Mutating a nanobody against the repressor YtrA

The target was the HTH-type transcriptional repressor YtrA from Lysinibacillus, possibly one domain of it: MLPIQIDTNSPLLLYMQVGNQLIEQIAKGHIQDNEMLPSIRNMAQDIGINIHTVSKSYRELEKKAIIKMENRLKATVIARSNRRLDETQLHHLELSIKNMIMEAYVMGYSKKQIKQYITKVLDQVQ

The starting binder was a nanobody of 113 residues: EVQLVESGGGVVQPGGSLRLSCVASRIIKRLGTMAWYRQTPGNQRDWLATIDNDGDTGYADSVKGRFTVSRDNAKNTVYLQMNSLRPEDTALYYCRDYFPNYWGQGTLVTVSS

Numbering is sequential along each chain rather than by an antibody scheme. All structures were computer models, and all effects on binding were predicted from them, not measured.

The site took in the target's N-terminus, a loop running from H30 to S39, a helix from R41 to I47, and K74 on a strand. The binder's framework met the loop, with Y37 hydrogen-bonding to target E35 and W47 lying along target Q32 and N34 to M36. From CDR2, D54 formed a salt bridge with target R41, while CDR3 reached target M1, P38 and the helix.

The first mutant combined T to V at position 33 with F to S at position 99, and predicted binding was weaker. In CDR1, T33 had rested on target P38 and hydrogen-bonded to target N42. In CDR3, F99 had covered target P38, M43, D46 and I47. The mutant could not be placed reliably, so the lost hydroxyl and the lost ring were both only possible causes.

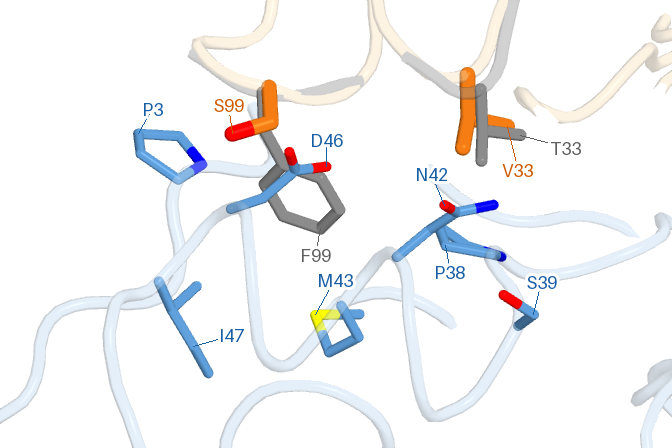
T to V at position 33 and F to S at position 99 near target P38, N42 and M43, with old side chains gray, new ones orange and target residues blue. Dashes in these pictures mark polar contacts in a single prediction; the discussion ignores those that don't recur across predictions.

With T to E at position 33 and T to S at position 50, predicted affinity was far lower. T50, in CDR2, had leaned on target M36 and hydrogen-bonded to its backbone. Again no trustworthy pose emerged. Glutamate may have brought charge too near nonpolar target P38, and serine lacks threonine's methyl group.

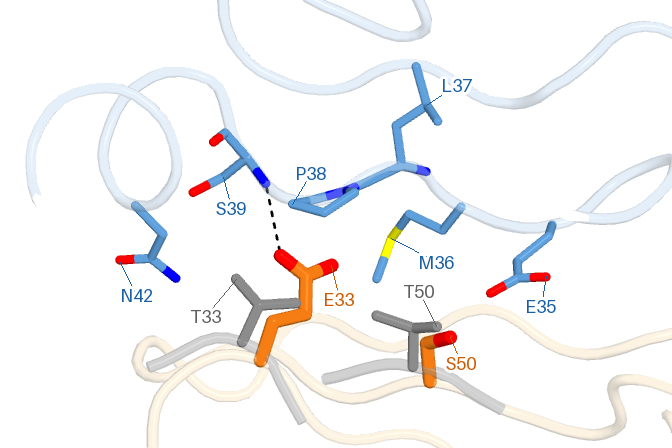
T to E at position 33 and T to S at position 50, with target M36, P38 and N42.

N to F at position 101 left predicted binding about the same. This CDR3 residue had touched target M1, and the ring also reached target L2. Chain ends are often mobile, which may be why the added contact counted for little. The starting design remained the running best.

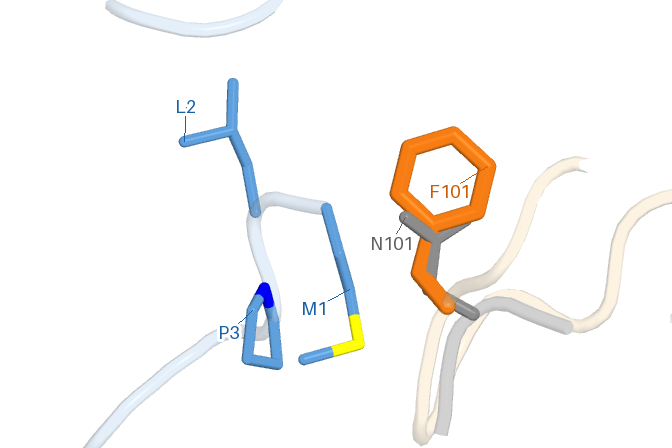
N to F at position 101, with target M1, L2 and P3.

The modelled interface improved with F to Y at position 99 and N to D at position 101. Y99 lay against only target D46, D101 moved from target M1 to P3, and binder R96 lost its salt bridge with target E35. These contacts did not account for the gain. Both mutations were carried forward in the new running best.

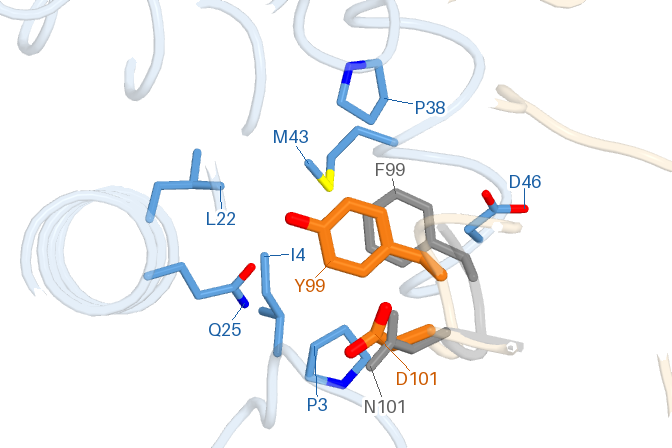
F to Y at position 99 and N to D at position 101, with target P3, M43 and D46.

T to Y at position 50 together with G to W at position 58 was predicted to impair binding severely. In CDR2, T50 had sat against target M36, and G58 had just grazed target M36 and K74. The mutant had no dependable pose, perhaps because two large rings could not fit there.

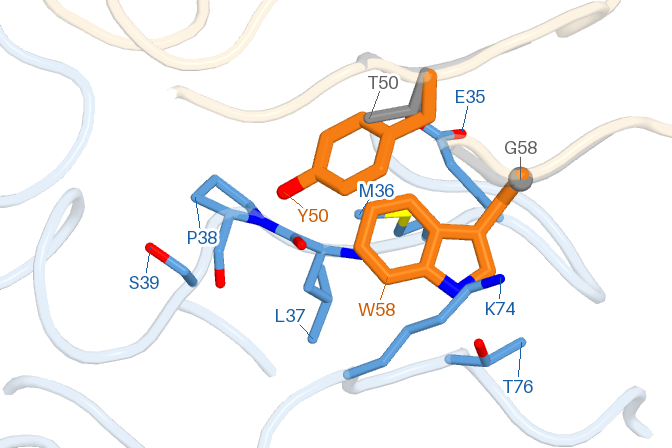
T to Y at position 50 and G to W at position 58, laid onto the earlier design's pose, with target M36 and K74.

G to S at position 32 was expected to help, and became part of the running best. The CDR1 glycine had made no consistent contact, whereas serine hydrogen-bonded to target D46. A hydroxyl is a natural donor to a carboxylate, and this bond apparently outweighed the loss of the one from binder T50 to the backbone of target M36.

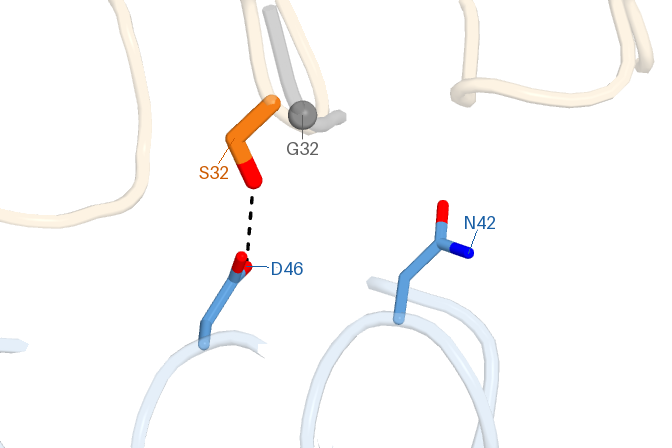
G to S at position 32, with target N42 and D46.

Predicted affinity was lower with Y to P at position 99. In the running best, the tyrosine lay on target D46 and I47; proline met target P38, M43 and D46 instead. Neighbouring binder Y98 lost its hydrogen bonds to target E35 and the M36 backbone, suggesting that proline's constrained backbone had reshaped CDR3.

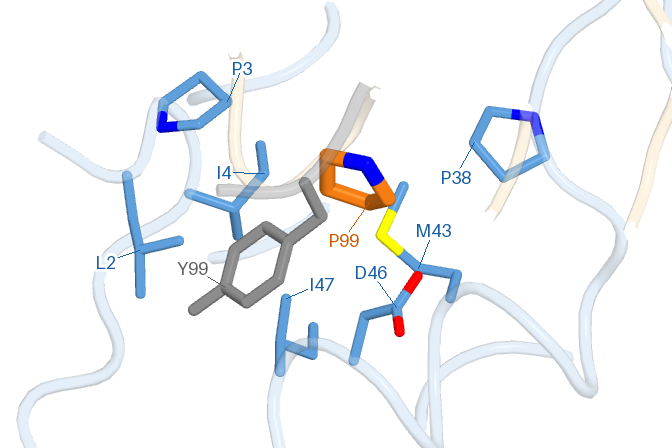
Y to P at position 99, with target P38, M43, D46 and I47.

The next mutant carried Y to E at position 99 and D to E at position 101, and its modelled interface deteriorated. E99 kept contact with target D46 and I47, reached target P3 and hydrogen-bonded to the backbone of target I4. E101 still touched target M1 but lost the aspartate's hydrogen bond to its backbone. That loss, or an acid placed beside acidic target D46, could have been responsible.

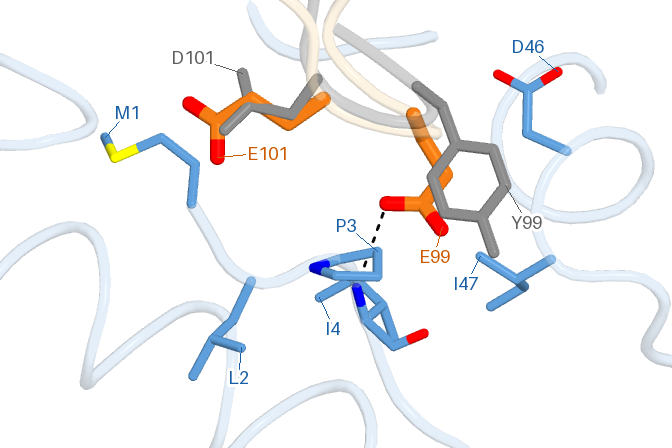
Y to E at position 99 and D to E at position 101, with target M1, I4, D46 and I47.

D to N at position 56 with Y to F at position 99 made no appreciable difference to predicted binding, and was not kept. Either CDR2 residue at 56 only brushed target M36. F99 added target L2, P38 and M43 to the tyrosine's contacts, while binder Y98 lost its bond to the target M36 backbone. Both aromatic rings seemed acceptable at 99.

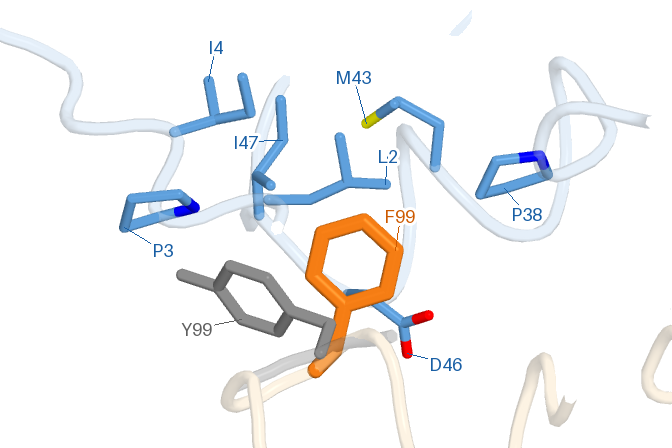
Y to F at position 99, with target L2, P38, M43, D46 and I47.

When D to N at position 56 was paired with Y to W at position 98, predicted binding was stronger. N56 stayed at the margin. Y98 had touched target M1, L2 and P38 and hydrogen-bonded to target E35 and the M36 backbone. W98 gave up those bonds and settled among target P3, I4, L22, I31, P38 and M43. Burying a large indole in this hydrophobic patch was the likely benefit, although it was not tested alone. Both mutations joined the running best.

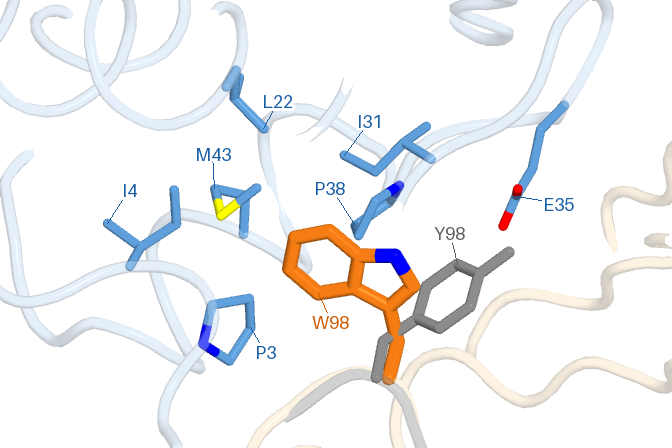
Y to W at position 98, with target P3, I4, L22, I31, P38 and M43.

Predicted affinity was essentially unchanged by G to A at position 58. Alanine made firmer contact with target M36 than glycine had, as did binder N56. There seemed to be room for a methyl group but no clear reward, so glycine stayed.

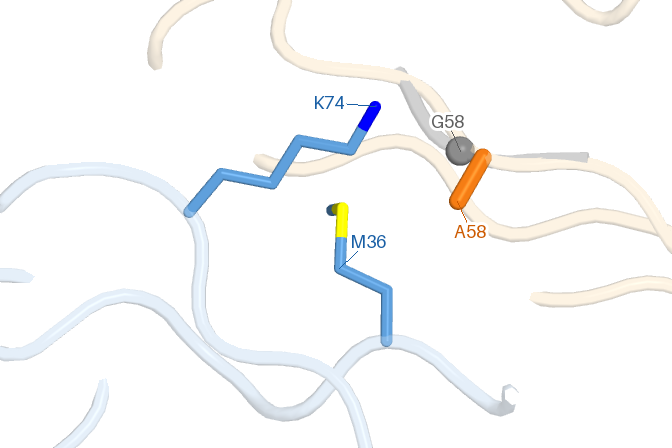
G to A at position 58, with target M36 and K74.

N to T at position 53 plus G to F at position 58 was expected to hurt badly. In CDR2, T53 kept the asparagine's backbone hydrogen bond to target N42 and added a side-chain one. F58 pressed on target M36, L73 and K74, but binder T57 lost its backbone bond to target K74, and binder D52 left target M36. The ring may have wedged CDR2 away.

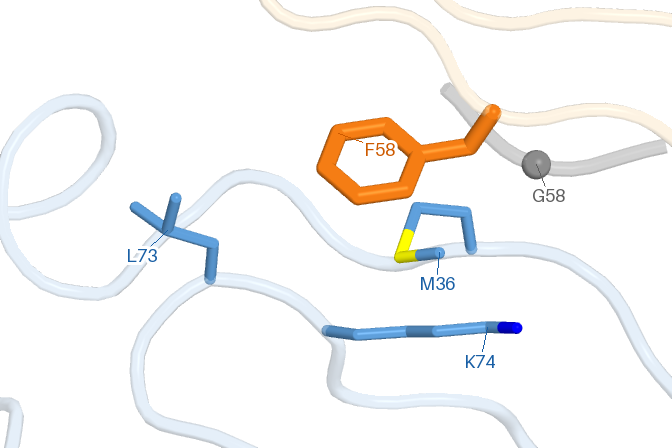
G to F at position 58, with target M36, L73 and K74.

The modelled interface deteriorated sharply with S to A at position 32 and Y to D at position 99. Alanine could not make serine's hydrogen bond to target D46. D99 put a negative charge close to that same aspartate and lost the tyrosine's contacts with target P3, I4 and I47. Binder W98 also slipped off target I4 and M43. Either mutation could have contributed.

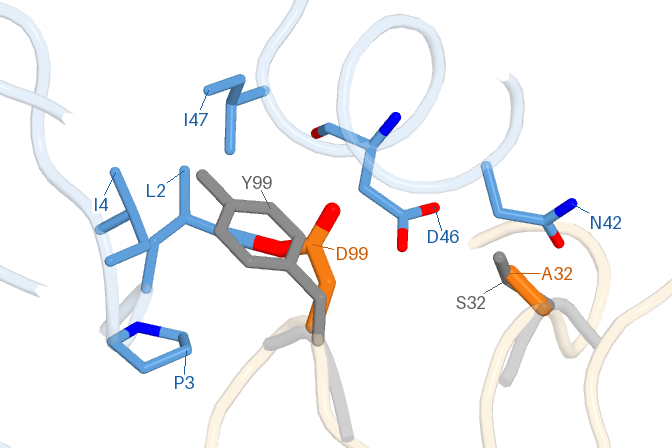
S to A at position 32 and Y to D at position 99, with target I4, D46 and I47.

For S to N at position 32, predicted binding held level. Asparagine preserved the hydrogen bond to target D46 and also leaned on target N42, suggesting that either small, neutral donor would serve. The running best kept serine.

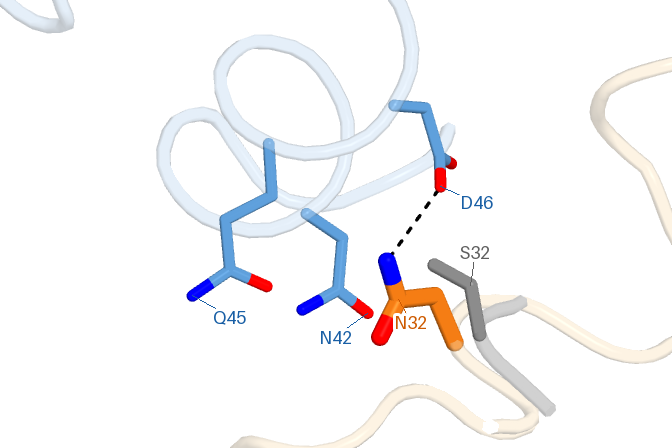
S to N at position 32, with target N42, Q45 and D46.

T to A at position 33 with W to F at position 98 was predicted to impair binding. A33 still touched target P38, as threonine had. F98 reached only target M1 and P38, leaving most of the tryptophan's patch uncovered. The smaller ring was the likelier cause, though the pairing prevented a firm assignment.

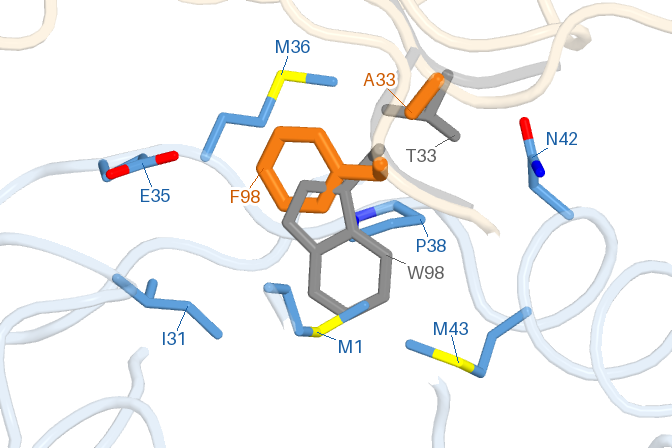
T to A at position 33 and W to F at position 98, with target M1, I31, P38 and M43.

T to I at position 50 gave weaker predicted binding. Isoleucine contacted target M36 as threonine had, but binder D52 lost that methionine and binder W98 lost target I4 and L22. A slightly larger side chain may have shifted the binder enough to loosen the tryptophan.

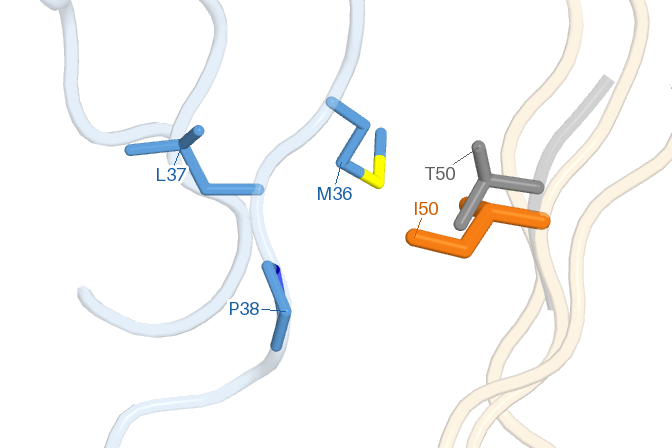
T to I at position 50, with target M36, L37 and P38.

The modelled interface was no better or worse with T to I at position 57, and threonine was retained. This CDR2 residue hydrogen-bonded to target K74 through its own backbone both before and after, which probably explained the tolerance.

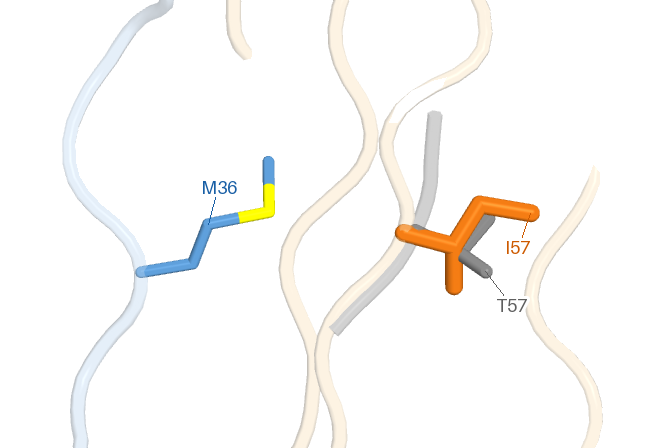
T to I at position 57, with target M36.

A mutant with T to L at position 33 and G to D at position 58 had much lower predicted affinity. L33 spread from target P38 onto M36 and L37, and D58 formed a salt bridge with target K74. However, binder N53 and T57 lost their backbone bonds to target N42 and K74, and binder W98 lost target L22. The new contacts appeared to come at the expense of the overall fit.

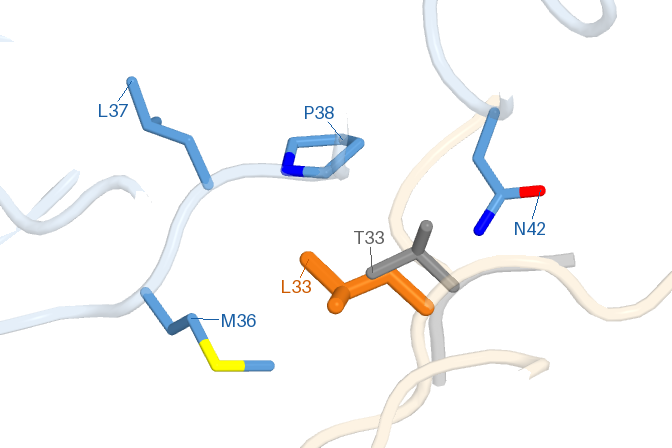
T to L at position 33, with target M36, L37, P38 and N42.

S to R at position 32 with T to D at position 50 made predicted binding far weaker. R32 replaced serine's hydrogen bond with a salt bridge to target D46, and D50 added a bond to the target M36 backbone. Meanwhile binder T33, Y37 and N53 lost contacts with target P38, E35 and N42, respectively. Arginine's length or a partly buried aspartate may have cost more than the new bonds returned.

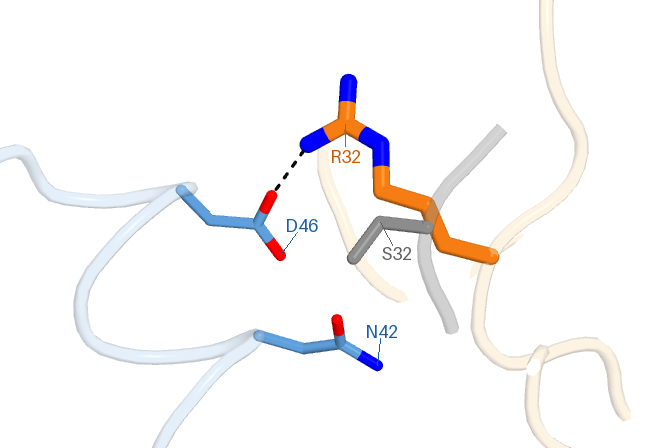
S to R at position 32, with target N42 and D46.

The best design overall carried G to S at position 32, D to N at position 56, Y to W at position 98, F to Y at position 99 and N to D at position 101. Its interface was confidently modelled, and its predicted binding was far stronger than the starting design's: EVQLVESGGGVVQPGGSLRLSCVASRIIKRLSTMAWYRQTPGNQRDWLATIDNDGNTGYADSVKGRFTVSRDNAKNTVYLQMNSLRPEDTALYYCRDWYPDYWGQGTLVTVSS

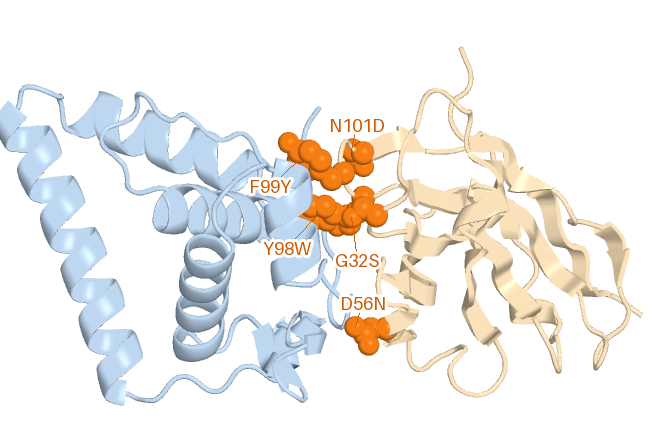
The whole final complex, with the target pale blue, the binder pale orange and side chains that differ from the start as orange spheres.

For this target, the predictions favored tryptophan at binder position 98, covering the hydrophobic patch around target I4, L22, I31 and M43, and tyrosine or phenylalanine at 99, over target D46 and I47. They favored a small, neutral hydrogen-bond donor at 32 facing target D46. Supporting these were the framework contacts of binder Y37, R45 and W47 with the target loop, backbone bonds from binder N53 and T57, and salt bridges from binder R30, D54 and R96 to target D46, R41 and E35, respectively.

The predictions also favored keeping threonine at 33 and 50, and glycine or alanine at 58, while 57 tolerated isoleucine. They argued against proline or an acid at 99, and against crowding target M36 and P38 with larger side chains, although much of that evidence came from paired mutations.